The starting design was a 66-residue, three-helix minibinder that lay with its first and third helices against S100 calcium binding protein beta from Cyprinodontiformes.

Target: MSELENAMATIIAVFQKYSEREGDKHKLKKSELKDLLHDELPDLMAHVKDQSTLDSLMESLDADGDSECNFQEFMTFVSVVTACCHEFFEHEDE

Starting binder: SESIEDIRKEATKLLREIHKEMKDGDDIEAIEKLIDKLEDRYDPFVVFILYLIVIIIKIIKKRRKQ

Predicted structure:
Amino acid sequence: MSELENAMATIIAVFQKYSEREGDKHKLKKSELKDLLHDELPDLMAHVKDQSTLDSLMESLDADGDSECNFQEFMTFVSVVTACCHEFFEHEDE
Amino acid sequence: SESIEDIRKEATKLLREIHKEMKDGDDIEAIEKLIDKLEDRYDPFVVFILYLIVIIIKIIKKRRKQ
């Protein structure tokens, strides 16, 4: 399995690990998103000082206003972050 | 909801400001201090995204040094 194939499979598996816990097993509710962030992004969560940050994140990911985050919304978030990181390195040699 | 392009443009602008303040030392405390300076000027969600971007950039830079 190639590195790219493994990376794609891992992103899907991480999302499903938390979305399958309760309710709609194909979407992340706020509590499941919180668990995902704490367990998968602990260094990021160490910087979160205010509960309102999680509320803002869920609201930003919740494009259709159903108070849950589907996989496409999660992938939009991943895509934005990854693209910003890549663009940073495109300008590093300036 | 903001468009993908709007989020990318805002995040890129903030990342450029952080890059100008970074030195050759990439420790997390220096980066946190720079983000803490900007925290009150920006939406908490934008700051949250900026922390994540910086963490990933540090991982990539560490991998390149190995």

Helix 3 ran along a mostly hydrophobic surface that included target L44, L57, F77, V81 and F89. Helix 1 followed the target's C-terminal helix from V80 to H91, and helix 2 added a hydrogen bond to target H47. All structures and binding outcomes here were computed, and none was measured. Each variant was built on the best design so far, the baseline, and substitutions always refer to the binder.

The first variant was L15T+I53V. L15 in helix 1 had rested on target F88, and I53 in helix 3 on target C84 and C85. Predicted binding was stronger than that of the starting design, so this became the baseline. T15 kept the contact, and V53 added target V81. The smaller side chains may have let the helices settle more comfortably, though neither was tested alone.

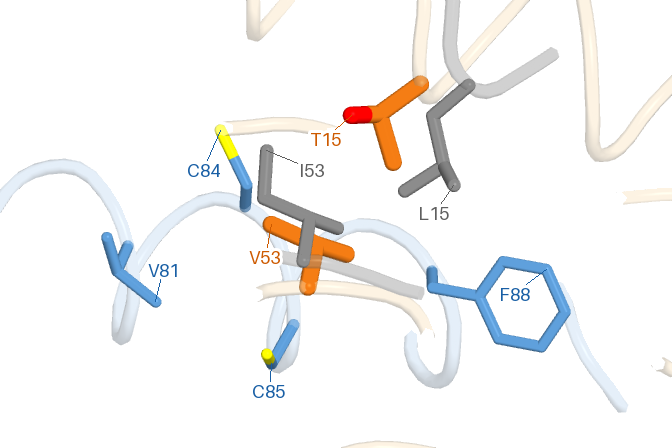
L15T and I53V beside target V81, C84, C85 and F88, with old side chains gray, new ones orange and target residues blue. These views use one predicted model apiece and draw its polar contacts as dashes; some don't hold up in repeat predictions, and the text doesn't count them.

R16K+F48A changed a helix 1 arginine salt-bridged to target E87 and a helix 3 ring nestled among target L37, L44, V48, L57 and F77. The modelled complex appeared less stable than the baseline, and the pair was dropped. K16 kept the salt bridge, but A48 only grazed target L44. An emptied hydrophobic pocket was the likelier cause.

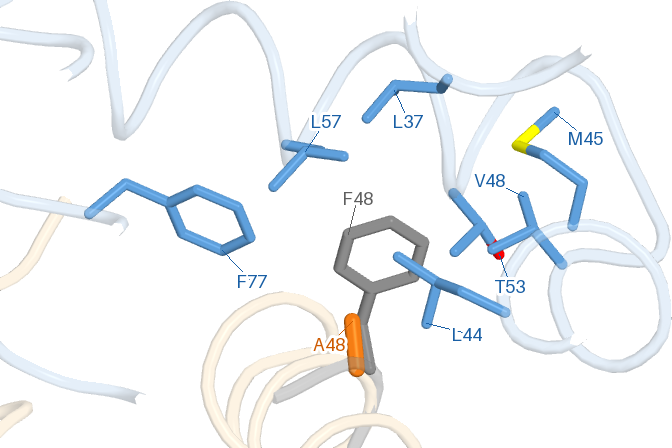
F48A among target L37, L44, V48, L57 and F77.

R8Y+T12K+H19A lay entirely in helix 1. R8 had touched target V80, T12 had brushed target C84, and H19 had met target F88 and H91, hydrogen-bonding to the former's backbone. In silico it looked like an upgrade, and all three were carried forward. Y8 covered target T76 and V80, K12 lay along target V80 and C84, and A19 still touched target F88. Broader packing at positions 8 and 12 may have outweighed the lost hydrogen bond.

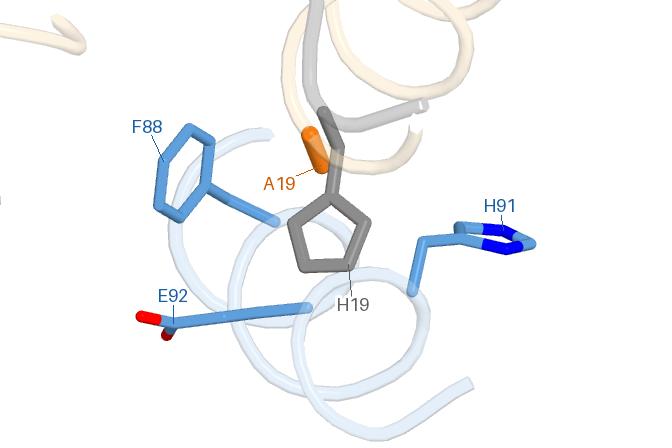
H19A near target F88, H91 and E92.

In M22H+F45V, loop residue M22 had no lasting contact, while F45 in helix 3 sat against target L57, S60, L61 and F77. The predicted advantage went to the variant, which became the baseline. H22 skimmed target F88, V45 settled on target S56 and L57, and binder Y8 gained packing and a backbone hydrogen bond at target F77. Removing the ring may have allowed a better fit elsewhere, though its share could not be separated.

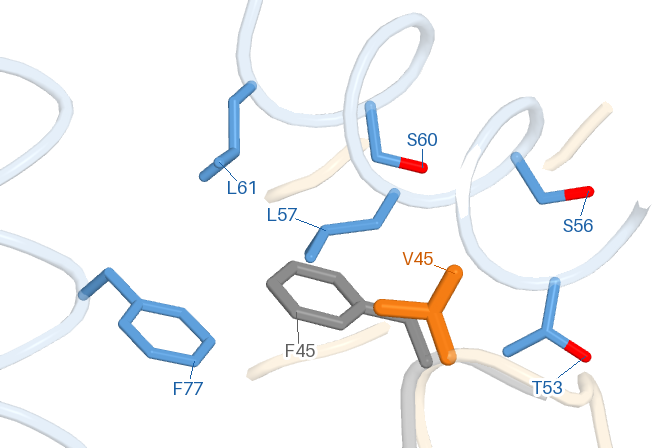
F45V with target S56, L57, S60, L61 and F77.

Next came I4M+P44E+F48L+K61L. I4 in helix 1 had touched target S60. In helix 3, P44 had touched target T53, F48 had filled the pocket around target L44 and L57, and K61 had no steady partner. With these introduced, predicted binding improved, and all four were kept.

M4 spread over target S60, L61, T76, F77 and V80, while binder Y8 let go of target T76 and F77. E44 hydrogen-bonded to target T53 and S56, L48 held on to target L44, T53 and L57, and binder L61 reached target F89. Binder S1 also gained hydrogen bonds to target S56 and E59. Flexible methionine suits an uneven nonpolar surface and a carboxylate suits hydroxyl groups, so several changes could have helped. Leucine apparently retained enough bulk at 48, where alanine had not.

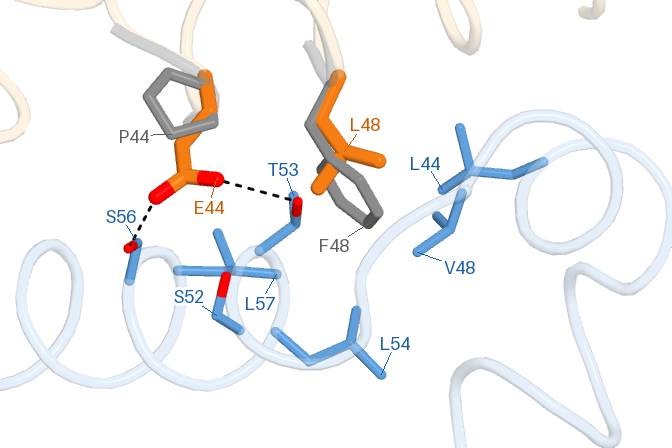
F48L and P44E with target L44, T53, S56 and L57.

E2M+Y51K altered E2, near the N terminus, whose backbone hydrogen-bonded to target S60, and Y51 in helix 3, which leaned on target H47. Binding was predicted to be maintained, and the baseline stayed. M2 kept the bond, as expected for a main-chain interaction. K51 lay against target H47 and hydrogen-bonded to its backbone, suggesting that an aromatic ring was optional there.

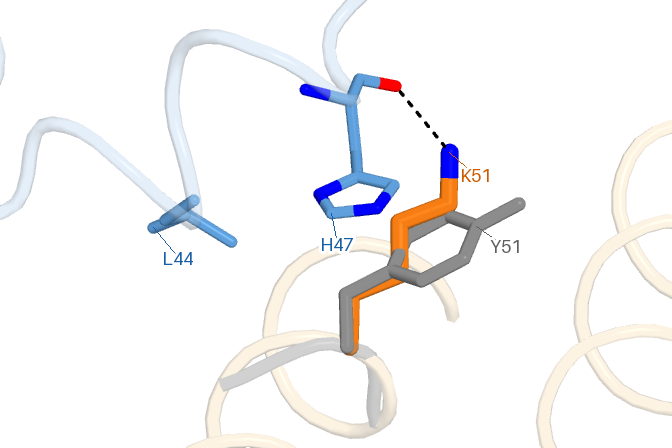
Y51K beside target L44 and H47.

I18L+E32M+Y51K again replaced the tyrosine on target H47, along with E32 in helix 2, which grazed the same histidine, and I18 in helix 1, which grazed target F88. Computed binding was on par with the baseline, which was retained. L18 and M32 packed more fully on their partners, and K51 bonded to the histidine's backbone. These extra contacts seemed to be worth little.

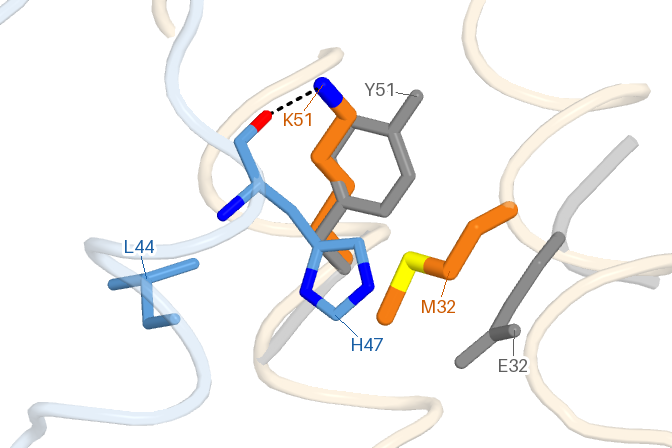
Y51K and E32M near target L44 and H47.

In I7V+E29D+D36E, I7 in helix 1 had just reached target S60, while E29 and D36 in helix 2 had no regular partners. The modelled complex appeared as stable as the baseline, so nothing was adopted. V7 made the same light contact and both acids remained unengaged, as might be expected of conservative changes outside the main interface.

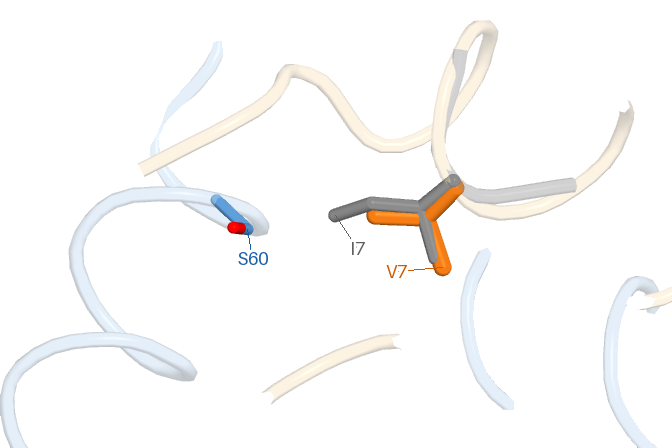
I7V next to target S60.

R16K+I57K involved R16, which touched target H91 and salt-bridged to target E87, and I57 in helix 3, which rested on target F88 and F89. In silico this looked like a downgrade, and it was set aside. K16 kept the bridge but lost the histidine, while K57 still lay on both rings. Placing a charge against those rings probably carried a desolvation cost, although R16K had now appeared in two weaker variants and could have contributed.

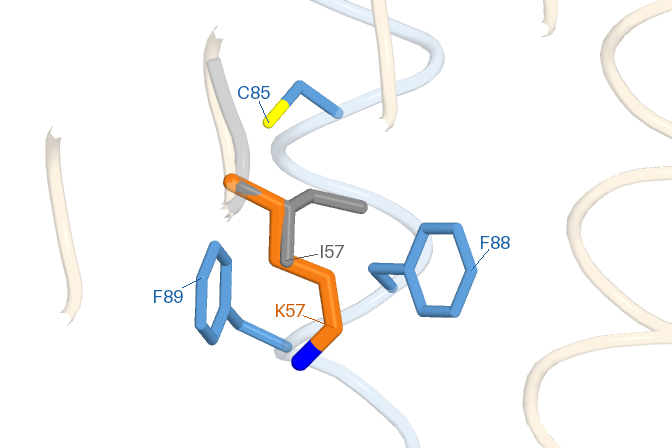
I57K with target C85, F88 and F89.

A11Q+D24A+E44D changed A11 in helix 1, lightly touching target C84, loop residue D24, near the like charge of target E92, and E44, bonded to target T53 and S56. The predicted advantage stayed with the baseline. Q11 still only brushed its partner and A24 removed the charge pairing, but D44 reached only target T53, and binder L48 lost target L57. Either the shorter acid or the bulkier residue at 11 might have disturbed the fit.

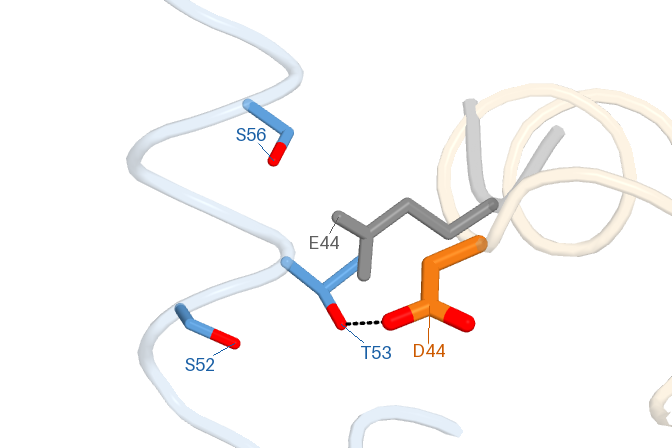
E44D near target S52, T53 and S56.

I18L+E32M revisited the glancing contacts with target F88 and H47, this time with binder Y51 intact. Predicted binding was left essentially unchanged, as was the baseline. M32 packed on the histidine, while L18 remained marginal. Together with the earlier tie, this suggested that Y51K had been roughly neutral too.

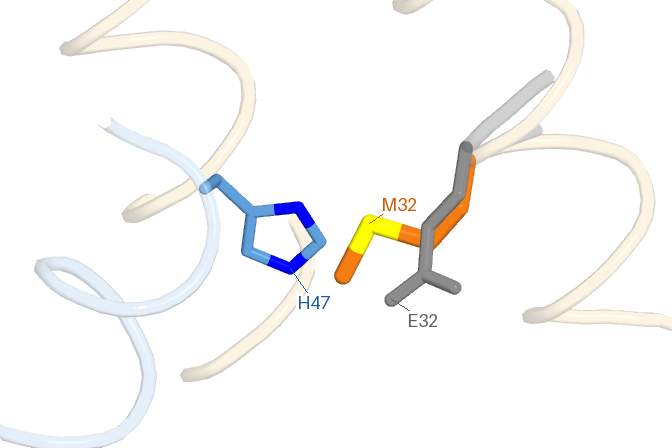
E32M beside target H47.

In I7V+K9E+D24E+D36E, I7 had skimmed target S60 and D24 had sat near target E92, while K9 in helix 1 and D36 had no stable contacts. Binding was expected to be maintained, and none was carried forward. V7 behaved like the isoleucine, and the new glutamates did not engage the target. The like-charge pairing disappeared without evident benefit, so it was probably a minor liability.

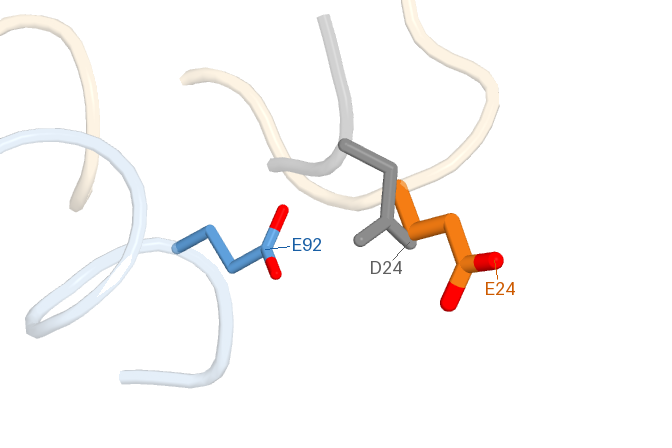
D24E and target E92.

D27S+R41E changed a loop residue and a helix 2 residue, neither in regular contact with the target. Predicted binding matched that of the baseline, which stayed. Neither new side chain found a partner, which likely explained why even a charge reversal was tolerated.

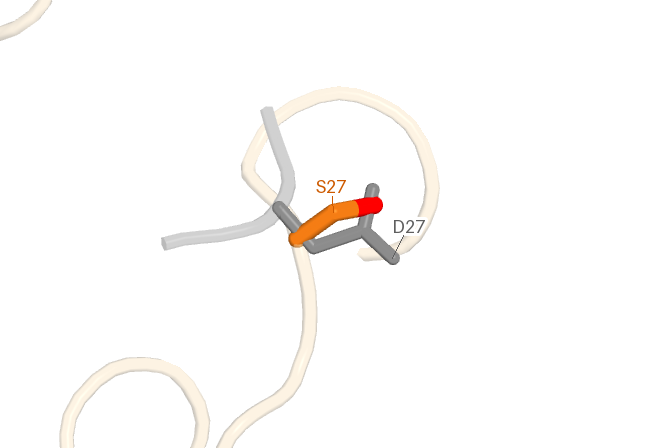
D27S, with no target residue close enough to draw.

E44D+L61T altered both ends of helix 3, where E44 bonded to target T53 and S56 and binder L61 lay on target F89. The computed complex appeared as stable as the baseline, and the pair was not adopted. D44 touched target T53 without either hydrogen bond, and T61 hardly reached the ring. Those interactions thus seemed dispensable, and the earlier loss with E44D more plausibly came from A11Q, D24A or the combination.

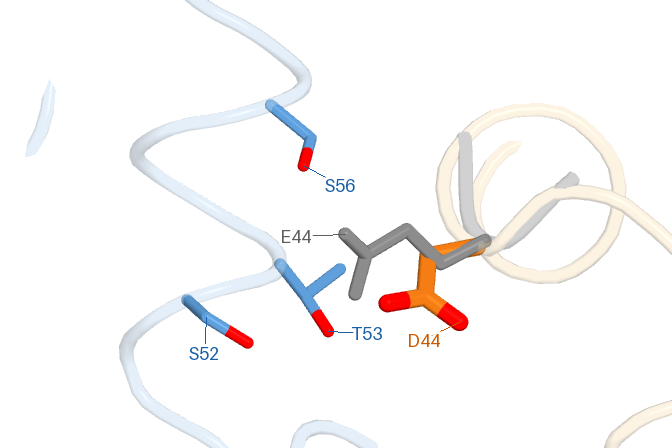
E44D alongside target S52, T53 and S56.

R16Q+I49K replaced the arginine on target E87 and H91 and a helix 3 isoleucine seated on target V80 and V81. In silico it looked like a severe downgrade and was discarded. No reliable binding pose emerged, so new contacts could not be assigned. A lysine in the hydrophobic center of the interface was the leading suspect, though glutamine also could not form the salt bridge.

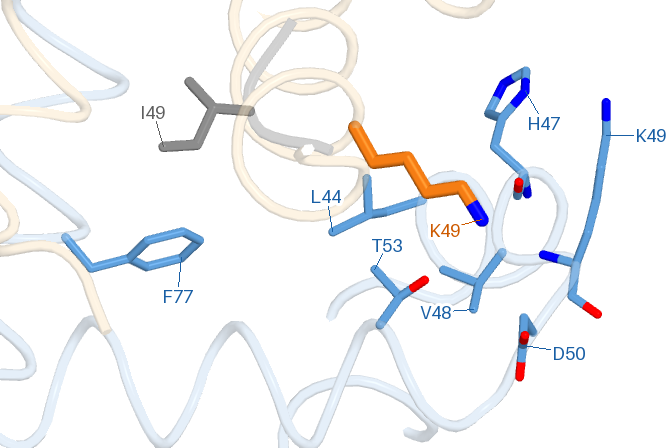
I49K, with the variant laid onto the baseline's pose, near target L44, V48, T53 and F77.

In E2L+I18R+I49F, the E2 backbone had bonded to target S60, I18 had grazed target F88, and I49 had sat on target V80 and V81. The prediction favored the baseline, which was kept. L2 and R18 preserved the old contacts. F49 added target L57 and F77, but binder L48 lost target L57, and binder E44 came near the like charge of target D50. The ring may have crowded its neighbors, though a cost from R18 could not be excluded.

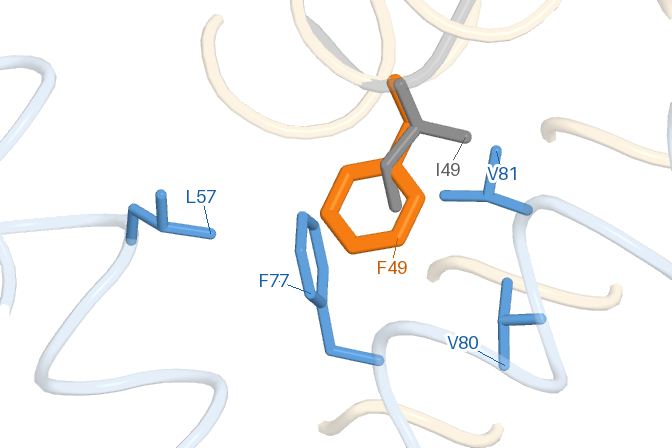
I49F among target L57, F77, V80 and V81.

M4L+T15D+R64K changed M4 on the patch around target L61 and F77, T15 on target C84 and F88, and R64 in helix 3, which touched target F89 and salt-bridged to target E92. Predicted binding was greatly weakened, and the baseline stood. The variant could not be placed on the target with confidence. On chemistry alone, T15D seemed the harshest change, since aspartate is costly to bury against nonpolar residues and is a poor helix former.

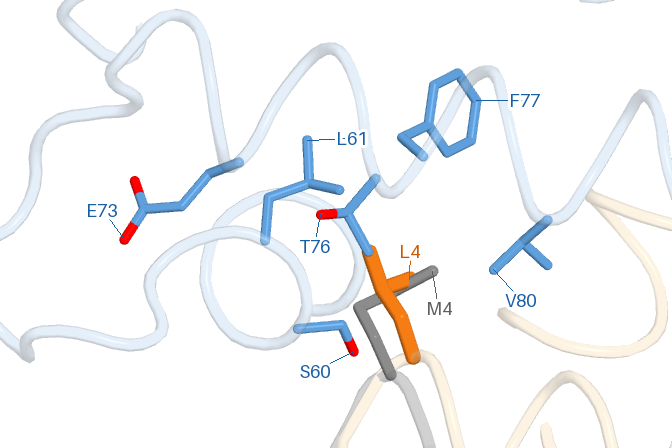
M4L with target S60, L61, T76, F77 and V80.

M4Q+T15L exchanged the same methionine on the patch around target F77 and restored the original leucine where T15 met target C84 and F88. Binding was predicted to be reduced, so neither was kept. Q4 hydrogen-bonded to the backbone of target S60 and L61 and touched target A63, but gave up the hydrophobic patch. L15 touched only target C84, and binder S1 lost its hydrogen bonds. The new polar contacts probably did not repay the lost packing.

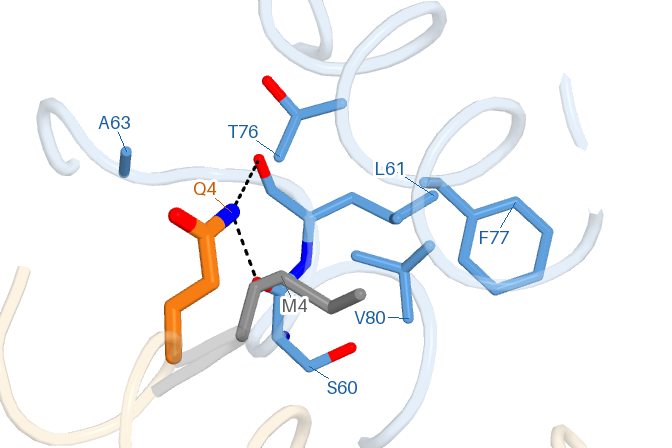
M4Q near target S60, L61, A63, T76, F77 and V80.

Y8H+I49V shrank Y8, which lay across target V80, A83 and C84, and I49, on target V80 and V81. In silico it looked like a wash, leaving the baseline in place. H8 kept only target V80, and V49 lightly touched target F77, V80 and V81. The thinner contacts did not explain the tie, although valine did preserve the branched, nonpolar character of position 49.

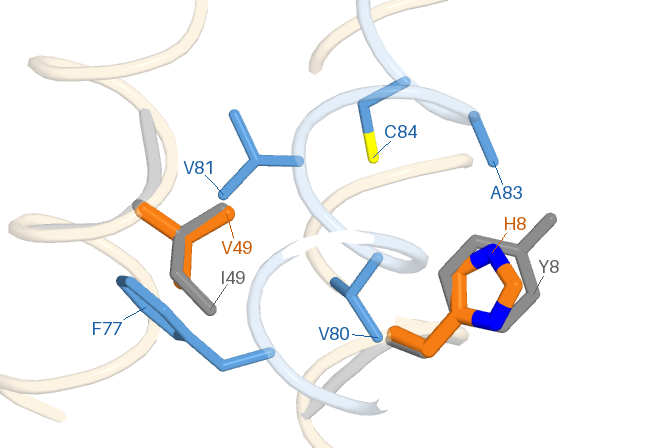
Y8H and I49V with target F77, V80, V81, A83 and C84.

The best design overall was therefore I4M+R8Y+T12K+L15T+H19A+M22H+P44E+F45V+F48L+I53V+K61L. It was predicted to bind far better than the starting design, with a confidently modelled interface.

Final binder: SESMEDIYKEAKKLTREIAKEHKDGDDIEAIEKLIDKLEDRYDEVVVLILYLVVIIIKIILKRRKQ

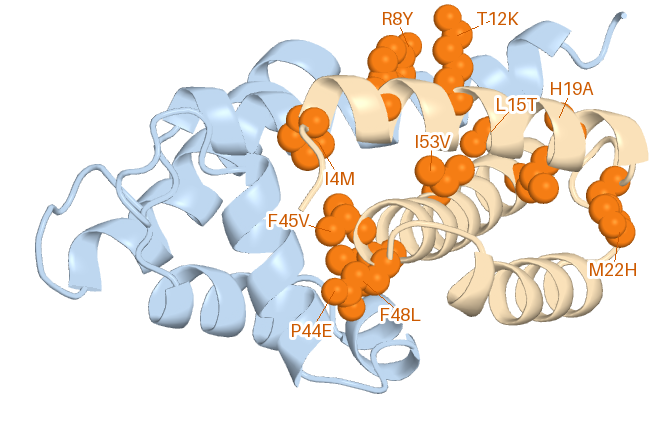
The whole final complex, with the target pale blue, the binder pale orange and side chains that differ from the start as orange spheres.

The predictions favored a helix 3 face of medium-sized aliphatic residues. Binder V45, L48, I49, L52 and V53 covered the surface formed by target L44, L57, F77, V80, V81 and C85, and binder I56, I57 and I60 extended that strip to target F88 and F89. On helix 1 they favored methionine at 4 for the patch around target F77, and a small, uncharged threonine at 15 beside target C84 and F88. Binder R16 and R64 supplied flanking salt bridges to target E87 and E92. Every variant replacing either fared worse, though always alongside other substitutions.

Since substitutions came in groups, these preferences remained inferences. The things to avoid appeared to be charge at binder positions 15, 49 or 57, a polar side chain at 4, a residue as small as alanine at 48, and one as large as phenylalanine at 49. Changes to helix 2 or to the contacts with target H47 made little predicted difference, and a good fit along the hydrophobic strip seemed to matter most.